Changing a nanobody's interface with a bacterial GxxExxY protein

Target, a bacterial GxxExxY protein: MEEKILYKDESYELVGCAYRVFNSLGYGDHERIYGNAYVIELEEKGFKFKRELCCRRFHKGKQVGKYFLDFLVKKEHHIVVELKVGREIHLRFKKQVLQYLQATGIRLGIIFLFSPSGVVFERIIL

Starting nanobody (VHH): EVQLVESGGGVVQPGGSLRLSCVASRIPFPQSFMAWYRQTPGNQRDWLATIFPNDNTIYADSVKGRFTVSRDNAKNTVYLQMNSLRPEDTALYYCRDNDESYWGQGTLVTVSS

Predicted complex (target, then binder):
Amino acid sequence: MEEKILYKDESYELVGCAYRVFNSLGYGDHERIYGNAYVIELEEKGFKFKRELCCRRFHKGKQVGKYFLDFLVKKEHHIVVELKVGREIHLRFKKQVLQYLQATGIRLGIIFLFSPSGVVFERIIL
Amino acid sequence: EVQLVESGGGVVQPGGSLRLSCVASRIPFPQSFMAWYRQTPGNQRDWLATIFPNDNTIYADSVKGRFTVSRDNAKNTVYLQMNSLRPEDTALYYCRDNDESYWGQGTLVTVSS
Repeated sequence: MEEKILYKDESYELVGCAYRVFNSLGYGDHERIYGNAYVIELEEKGFKFKRELCCRRFHKGKQVGKYFLDFLVKKEHHIVVELKVGREIHLRFKKQVLQYLQATGIRLGIIFLFSPSGVVFERIIL
Repeated sequence: EVQLVESGGGVVQPGGSLRLSCVASRIPFPQSFMAWYRQTPGNQRDWLATIFPNDNTIYADSVKGRFTVSRDNAKNTVYLQMNSLRPEDTALYYCRDNDESYWGQGTLVTVSS
């Protein structure tokens, strides 16, 4: 049987990090607070990471805008991690992650939603 | 619509065991990420364990070594085996599909002497 979880060990660790943040904070804090807690989790698990990945958009060779993704993380493989607080993962967020993966050749992004109903996550695979 | 039905709760003495079941309908169960949560009055739900489509599992520290999650894809059922139960495990227990935002009615576990 072919493996169904790309970069499975790193995926499990990153998912575990989000769950532990949720158990500590619950729902109702500002998104930045979840990001700061996630940094603590990444450090404890030995991930290297960068925050606030700048993604620029162009029209006719001129920059017309930019957006930011929360994390690029690594142990063995580069993985994009995006954190959101709310009730659903909007299509806009999925498209932004996918665009970054396509531009960089990174194969996996994970969006974590901290919601009143618990942690929801979606994996975006190139 | 998706339906999640938890069962197997009851009253048990400290140190005892229970096995909870969650039957899911109208989801692509073999590909699902299934999780167990619990809730005490006045508190938010706490995550306990998740079982992945490939049957790998992760656990909250509070239950690691005592609880085991498993699944039976033929029956669209996820299980939570709870051993060495403590009074602090008294709660309403829920299962959840990661891809859907549904909660069932839950099943009550009471651990008391």

Residues are numbered sequentially along each chain, without an antibody numbering scheme. Every structure and outcome here was computed, and none was confirmed by experiment.

The site joined a helical face of the target (Y12, V15, Y19, F22 and N23) to a strand running from G118 through F121. In the starting model, the binder's CDR2 lay against the helix, while F33 of CDR1 and R96 and N98 of CDR3 met the strand. The binder's framework also took part, with Y37, Q44, W47 and W103 reaching the helix, the strand and neighboring loops. Each design was made from the running best, initially the starting nanobody, and compared with it.

1. The first replacement was N98D in the binder's CDR3, where the asparagine had packed against target F121 and hydrogen-bonded to its backbone. The result was a large predicted loss, and the complex could not be modelled with confidence. Aspartate has nearly the same shape but is charged and cannot donate a hydrogen bond, so the neutral amide probably mattered.

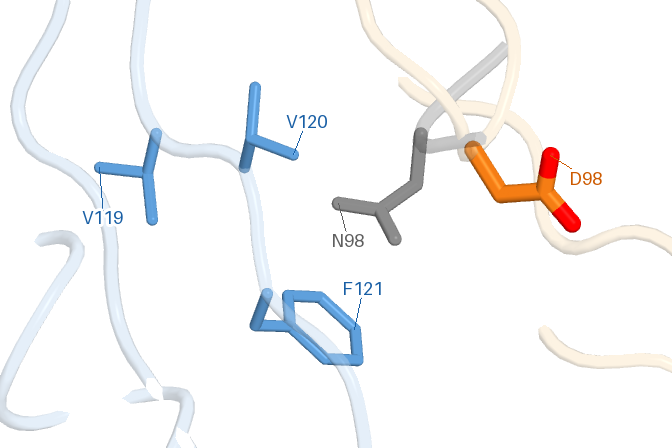
N98D beside target V119, V120 and F121, with the old side chain in gray, the new one in orange and target residues in blue. Only one of the repeated predictions is pictured each time, with dashes for its possible hydrogen bonds; the text goes by what most predictions agree on, which may be fewer bonds.

2. P53D in CDR2 was paired with N98F. The proline had only grazed target I5, while N98 held the strand at F121. This design was a far poorer predicted binder, with no reliable placement on the target. Phenylalanine offers no side-chain hydrogen bond, a plausible cause, although the new charge at position 53 may also have contributed.

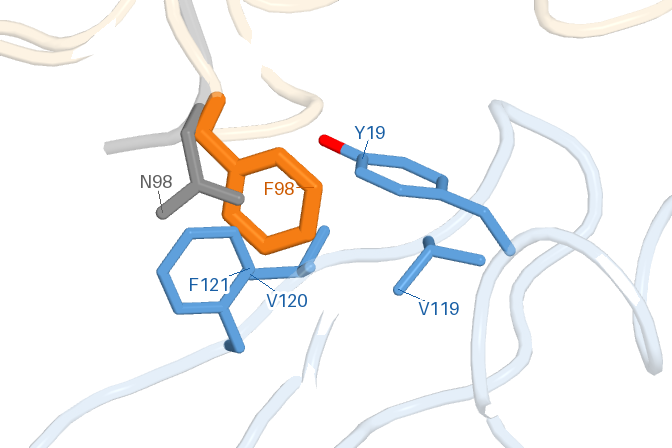
N98F near target Y19, V119, V120 and F121.

3. N98V put a small, branched hydrophobic residue in place of the asparagine bonded to target F121. Predicted binding fell sharply, and the binder's position became uncertain. With valine failing as aspartate had, compact size alone seemed insufficient here.

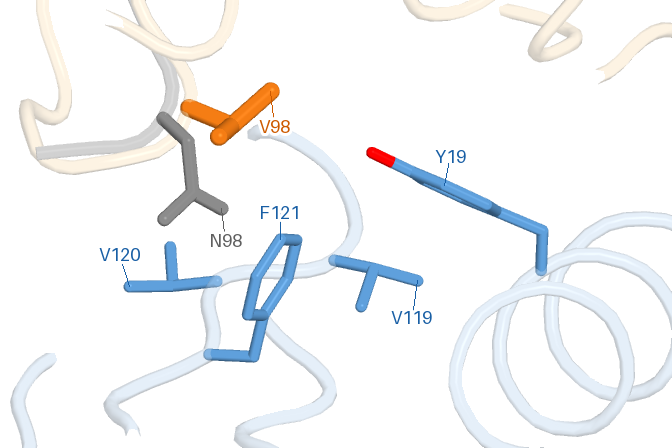
N98V with target Y19 and V119 through F121.

4. The next design combined Q31T in CDR1 with F52Y in CDR2. Q31 had made no lasting contact, whereas F52 had rested on target Y12 and V15. The pair gave a predicted loss and no dependable model. The added hydroxyl may have suited that nonpolar patch poorly, but an effect of T31 on its loop could not be excluded.

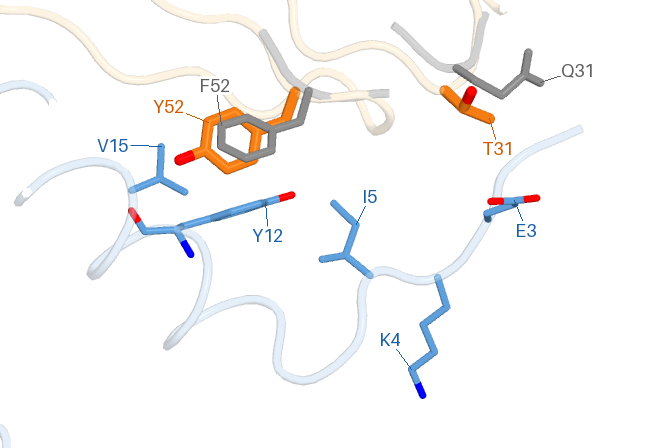
F52Y and Q31T, with target I5, Y12 and V15.

5. F33W and F52Y enlarged two binder rings, the first of which had packed on target F121 and the second on Y12 and V15. A large predicted loss followed, leaving the binding geometry unresolved. It exceeded the loss in design 4, which shared F52Y, hinting that tryptophan crowded the space beside F121.

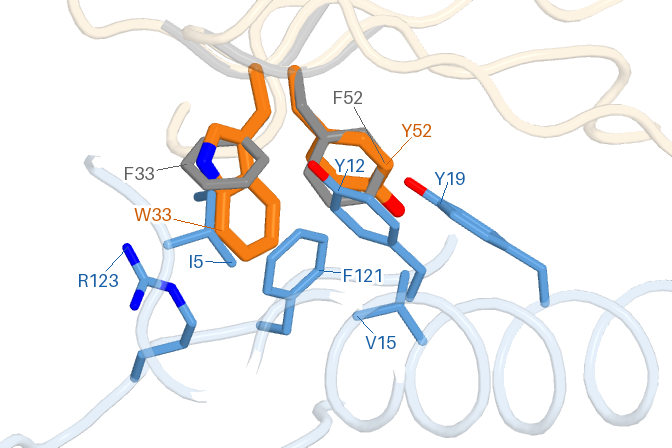
F33W and F52Y among target Y12, V15, Y19 and F121.

6. F52M and P53S changed neighbors in CDR2, the ring against target Y12 and V15 and the proline that brushed I5. The design was a poorer predicted binder and could not be placed reliably. Flexible methionine may have been a weak substitute for a flat ring, though the two effects were not separated.

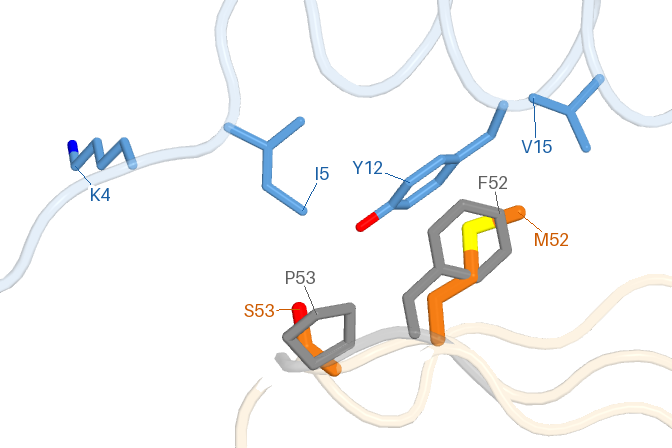
F52M and P53S near target I5, Y12 and V15.

7. F33L and N98F altered two binder residues that had both packed on target F121, with N98 also bonding to its backbone. The predicted loss was large, and no trustworthy complex emerged. Moving the aromatic ring from one position to the other presumably could not make up for the missing amide, but neither replacement was tested alone.

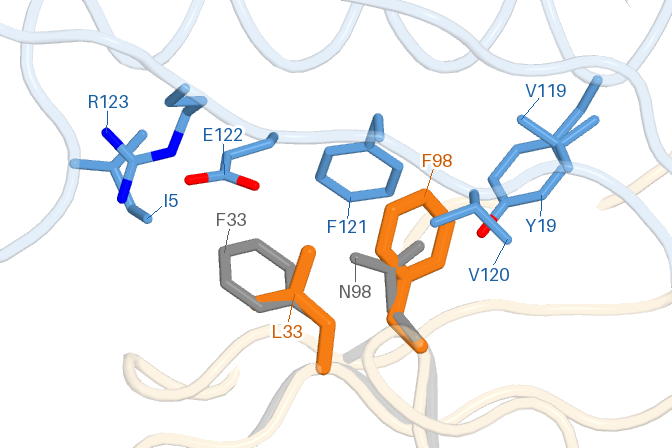
N98F and F33L around target V119, F121 and R123.

8. N54D in CDR2 came with S101N in CDR3. N54 had hydrogen-bonded to target Y12, and S101 had lacked a consistent partner. This was a far better predicted binder and became the running best. D54 kept the bond to Y12, N101 lightly touched target R87 and V120, and binder N56 lost its own bond to Y12. A carboxylate may accept the tyrosine's hydrogen bond more strongly than an amide, and target K8 offered a positive charge nearby. Still, the credit belonged to the pair.

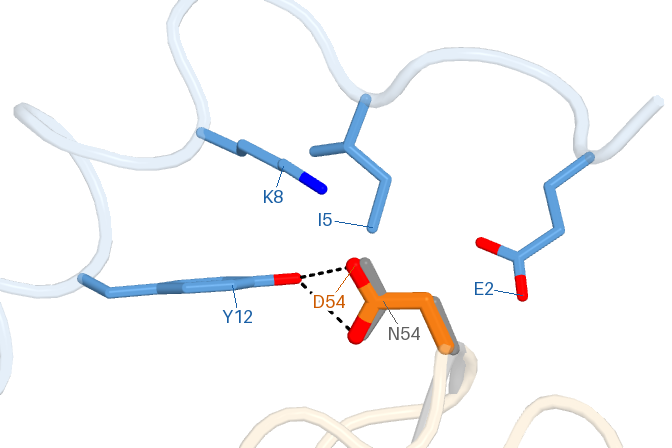
N54D with target I5, K8 and Y12.

9. On the new running best, P30S replaced a CDR1 proline with no regular target contact, and N98F replaced the asparagine at target F121. Predicted binding dropped steeply, with no credible arrangement of the chains. As in designs 2 and 7, the phenylalanine at 98 was the likely problem.

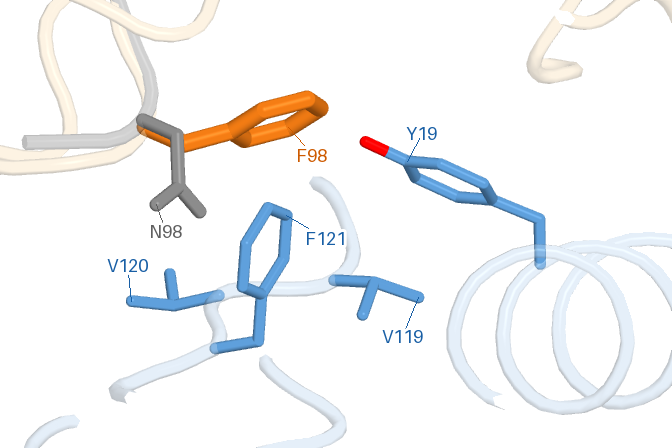
N98F beside target V119, V120 and F121.

10. I58N exchanged a CDR2 isoleucine, which had packed against target Y19, for a polar residue of similar size. Alone, it caused a large predicted loss and an uncertain model. An amide probably covered the tyrosine ring less well and was costly to bury.

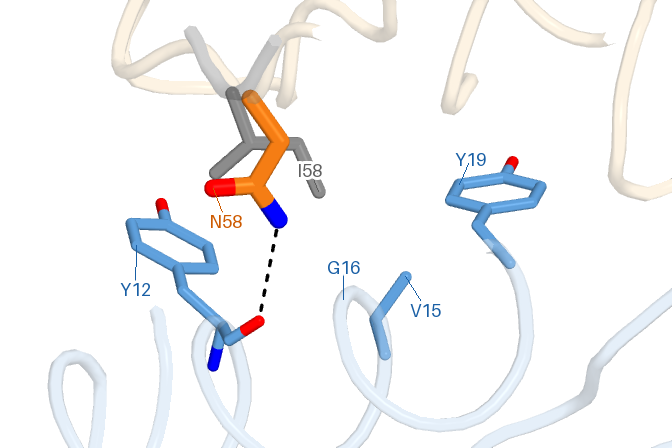
I58N facing target Y12, V15, G16 and Y19.

11. F33Y and F52H introduced polar groups into the rings that had contacted target F121 and the Y12–V15 patch, respectively. The design was a much poorer predicted binder, and its contacts could not be established. Both sites may prefer nonpolar rings, although either replacement could have caused the loss.

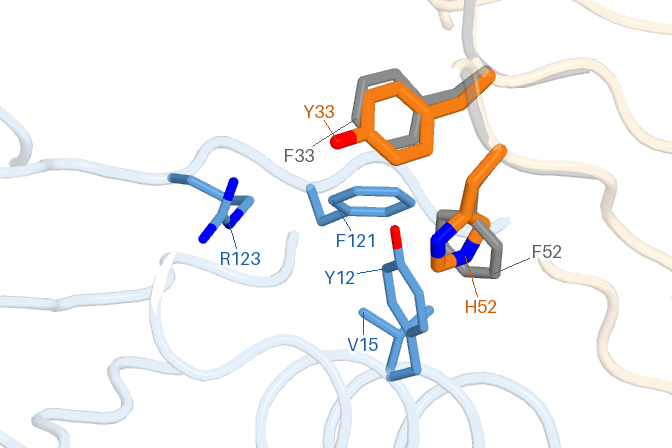
F33Y and F52H with target Y12, V15, F121 and R123.

12. N98V was tried in the background carrying D54 and N101, where N98 still bonded to and packed on target F121. Again the predicted loss was large and the placement unreliable. The gains of design 8 apparently did not lessen the dependence on this asparagine.

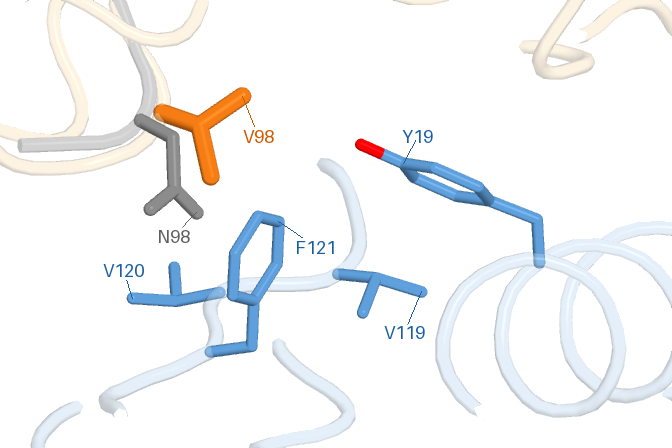
N98V near target Y19, V119, V120 and F121.

13. N98F was combined with N101S, which restored the original serine. N98 had engaged target F121, and N101 had skimmed R87 and V120. This produced a far poorer predicted binder without a settled orientation. Because every design containing N98F had fared similarly, the result said little about position 101.

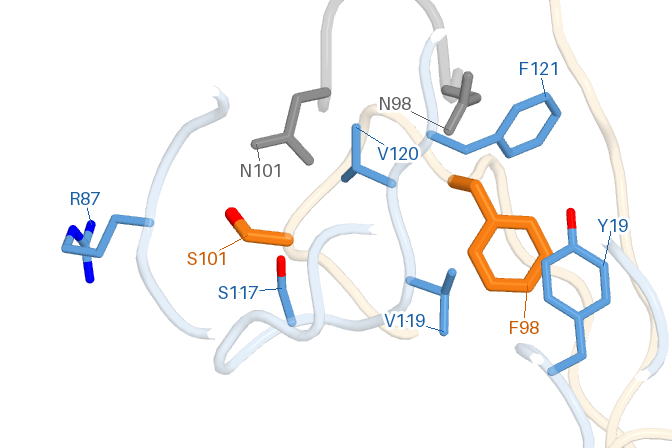
N98F and N101S with target R87, V120 and F121.

14. P53S and I58L both changed CDR2. In the running best, P53 had no persistent contact and I58 lay on target Y19. Together they brought a predicted gain, and both were carried forward. S53 just reached target I5, while L58 packed on V15 as well as Y19. Leucine branches farther from the backbone than isoleucine and may have fitted the helix better, though serine could also have relaxed the loop. The result cast further suspicion on F52M in design 6.

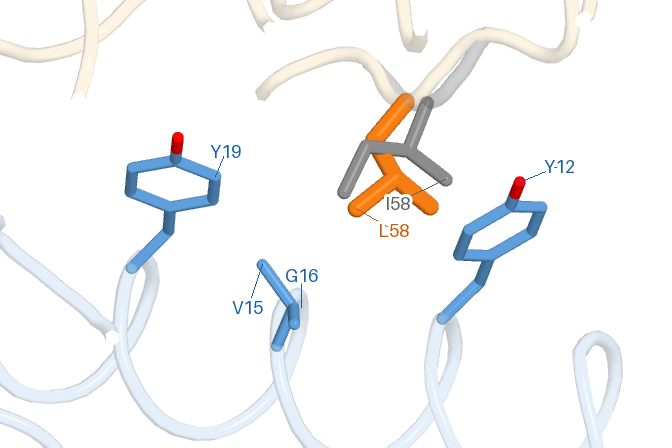
I58L against target Y12, V15, G16 and Y19.

15. F52I and D54E came next. F52 had covered target Y12 and V15, while D54, in the model of design 14, had packed on Y12, hydrogen-bonded to it and formed a salt bridge with K8. The outcome was a large predicted loss, with no convincing complex. Isoleucine may have left the patch partly uncovered, or the longer glutamate may have overshot its partners.

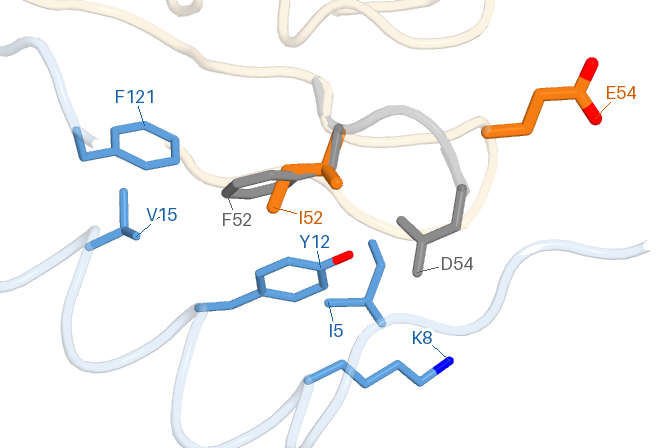
F52I and D54E near target K8, Y12 and V15.

16. R96Q replaced a CDR3 arginine that, in the running best, hydrogen-bonded to the backbone of target S117. The design was a better predicted binder and took over as the running best. Q96 bonded to the backbone of V119 instead, while binder N101 gained packing on target V120 and binder W103 on G118. The shorter, neutral side chain probably let CDR3 settle closer to the strand.

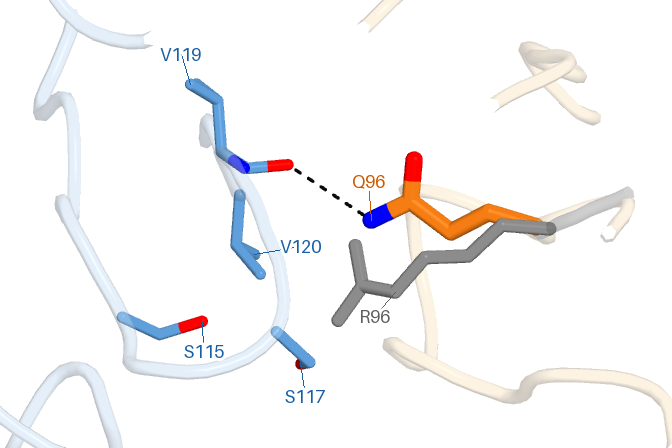
R96Q beside target S115, S117, V119 and V120.

17. D54F placed an aromatic ring where the aspartate had hydrogen-bonded to and packed on target Y12. It led to a predicted loss. F54 lay instead against the target's N-terminal E2, E3, K4 and I5. This largely charged stretch was likely a poor partner for a nonpolar ring, and the new packing did not seem to repay the lost bond.

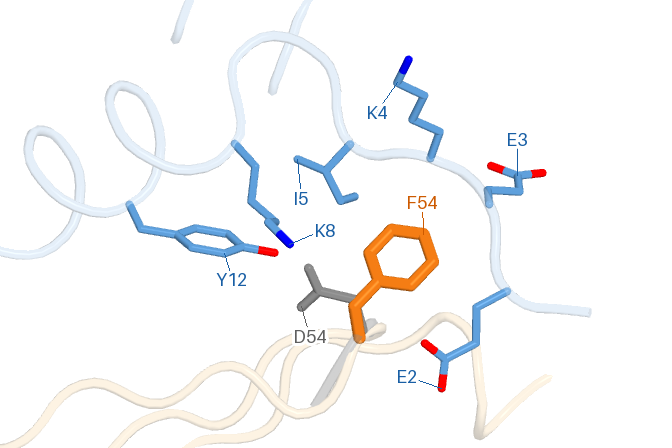
D54F with target E2 through I5, K8 and Y12.

18. F52I and N98L put aliphatic side chains in place of the ring on target Y12 and V15 and the amide at F121. Predicted binding was much weaker, and the model was too uncertain to read. Leucine resembles asparagine in outline but cannot make its hydrogen bond, which fitted the earlier results at 98. The share due to F52I remained unknown.

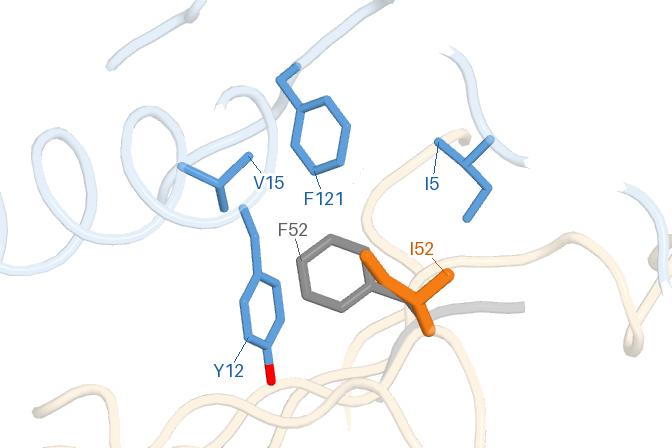
F52I near target I5, Y12, V15 and F121.

19. L58V shortened the residue that now spanned target Y12, V15 and Y19, and Q96R restored arginine in place of the glutamine bonded to V119. The pair caused a large predicted loss, with no secure placement of the binder. Undoing the gain of design 16 presumably explained part of it, and valine may have been too short to cover the helix.

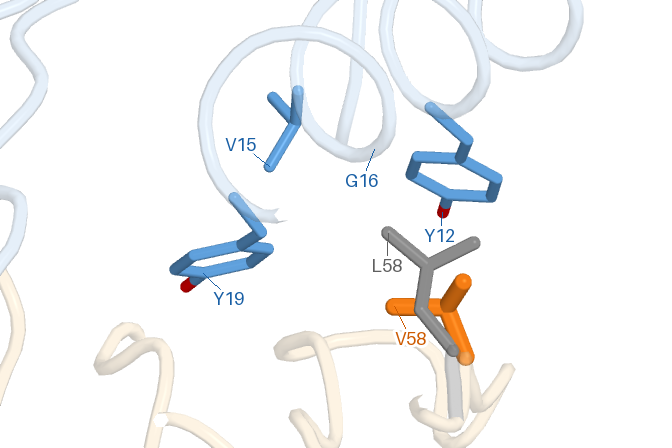
L58V facing target Y12, V15, G16 and Y19.

The best overall was design 16, carrying P53S, N54D, I58L, R96Q and S101N. It was a far better predicted binder than the start, and its interface was modelled with confidence.

Final nanobody: EVQLVESGGGVVQPGGSLRLSCVASRIPFPQSFMAWYRQTPGNQRDWLATIFSDDNTLYADSVKGRFTVSRDNAKNTVYLQMNSLRPEDTALYYCQDNDENYWGQGTLVTVSS

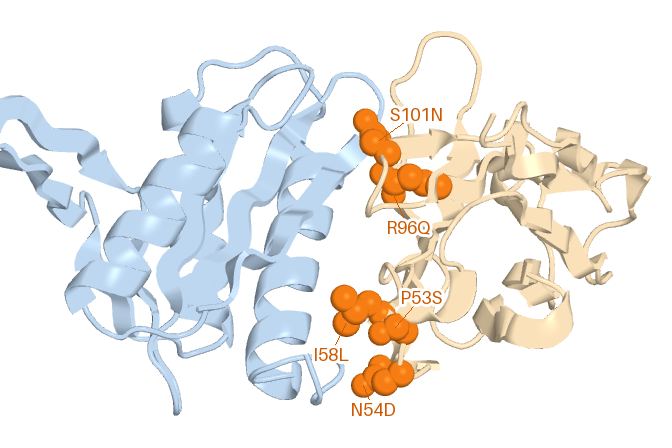
The final complex, with the target in pale blue, the binder in pale orange and the side chains that differ from the start as orange spheres.

Along the target's strand, the predictions favored neutral amides that could hydrogen-bond to the backbone, with binder N98 at F121 and Q96 at V119. Every design that replaced N98, whether with an acidic, aliphatic or aromatic residue, suffered a large predicted loss. On the helix, they favored nonpolar cover from binder F52 and L58 over target Y12, V15 and Y19, together with a short hydrogen-bonding residue at 54, best represented by aspartate. F33 beside target F121 also appeared worth keeping, although positions 33 and 52 were only changed alongside others, and D54, L58, S53 and N101 all arrived in pairs. Binder Y37, Q44, W47, T50 and W103 kept contact with the target but were never varied. The predictions argued against removing the amide at 98, returning to arginine at 96, or placing asparagine at 58 or phenylalanine at 54.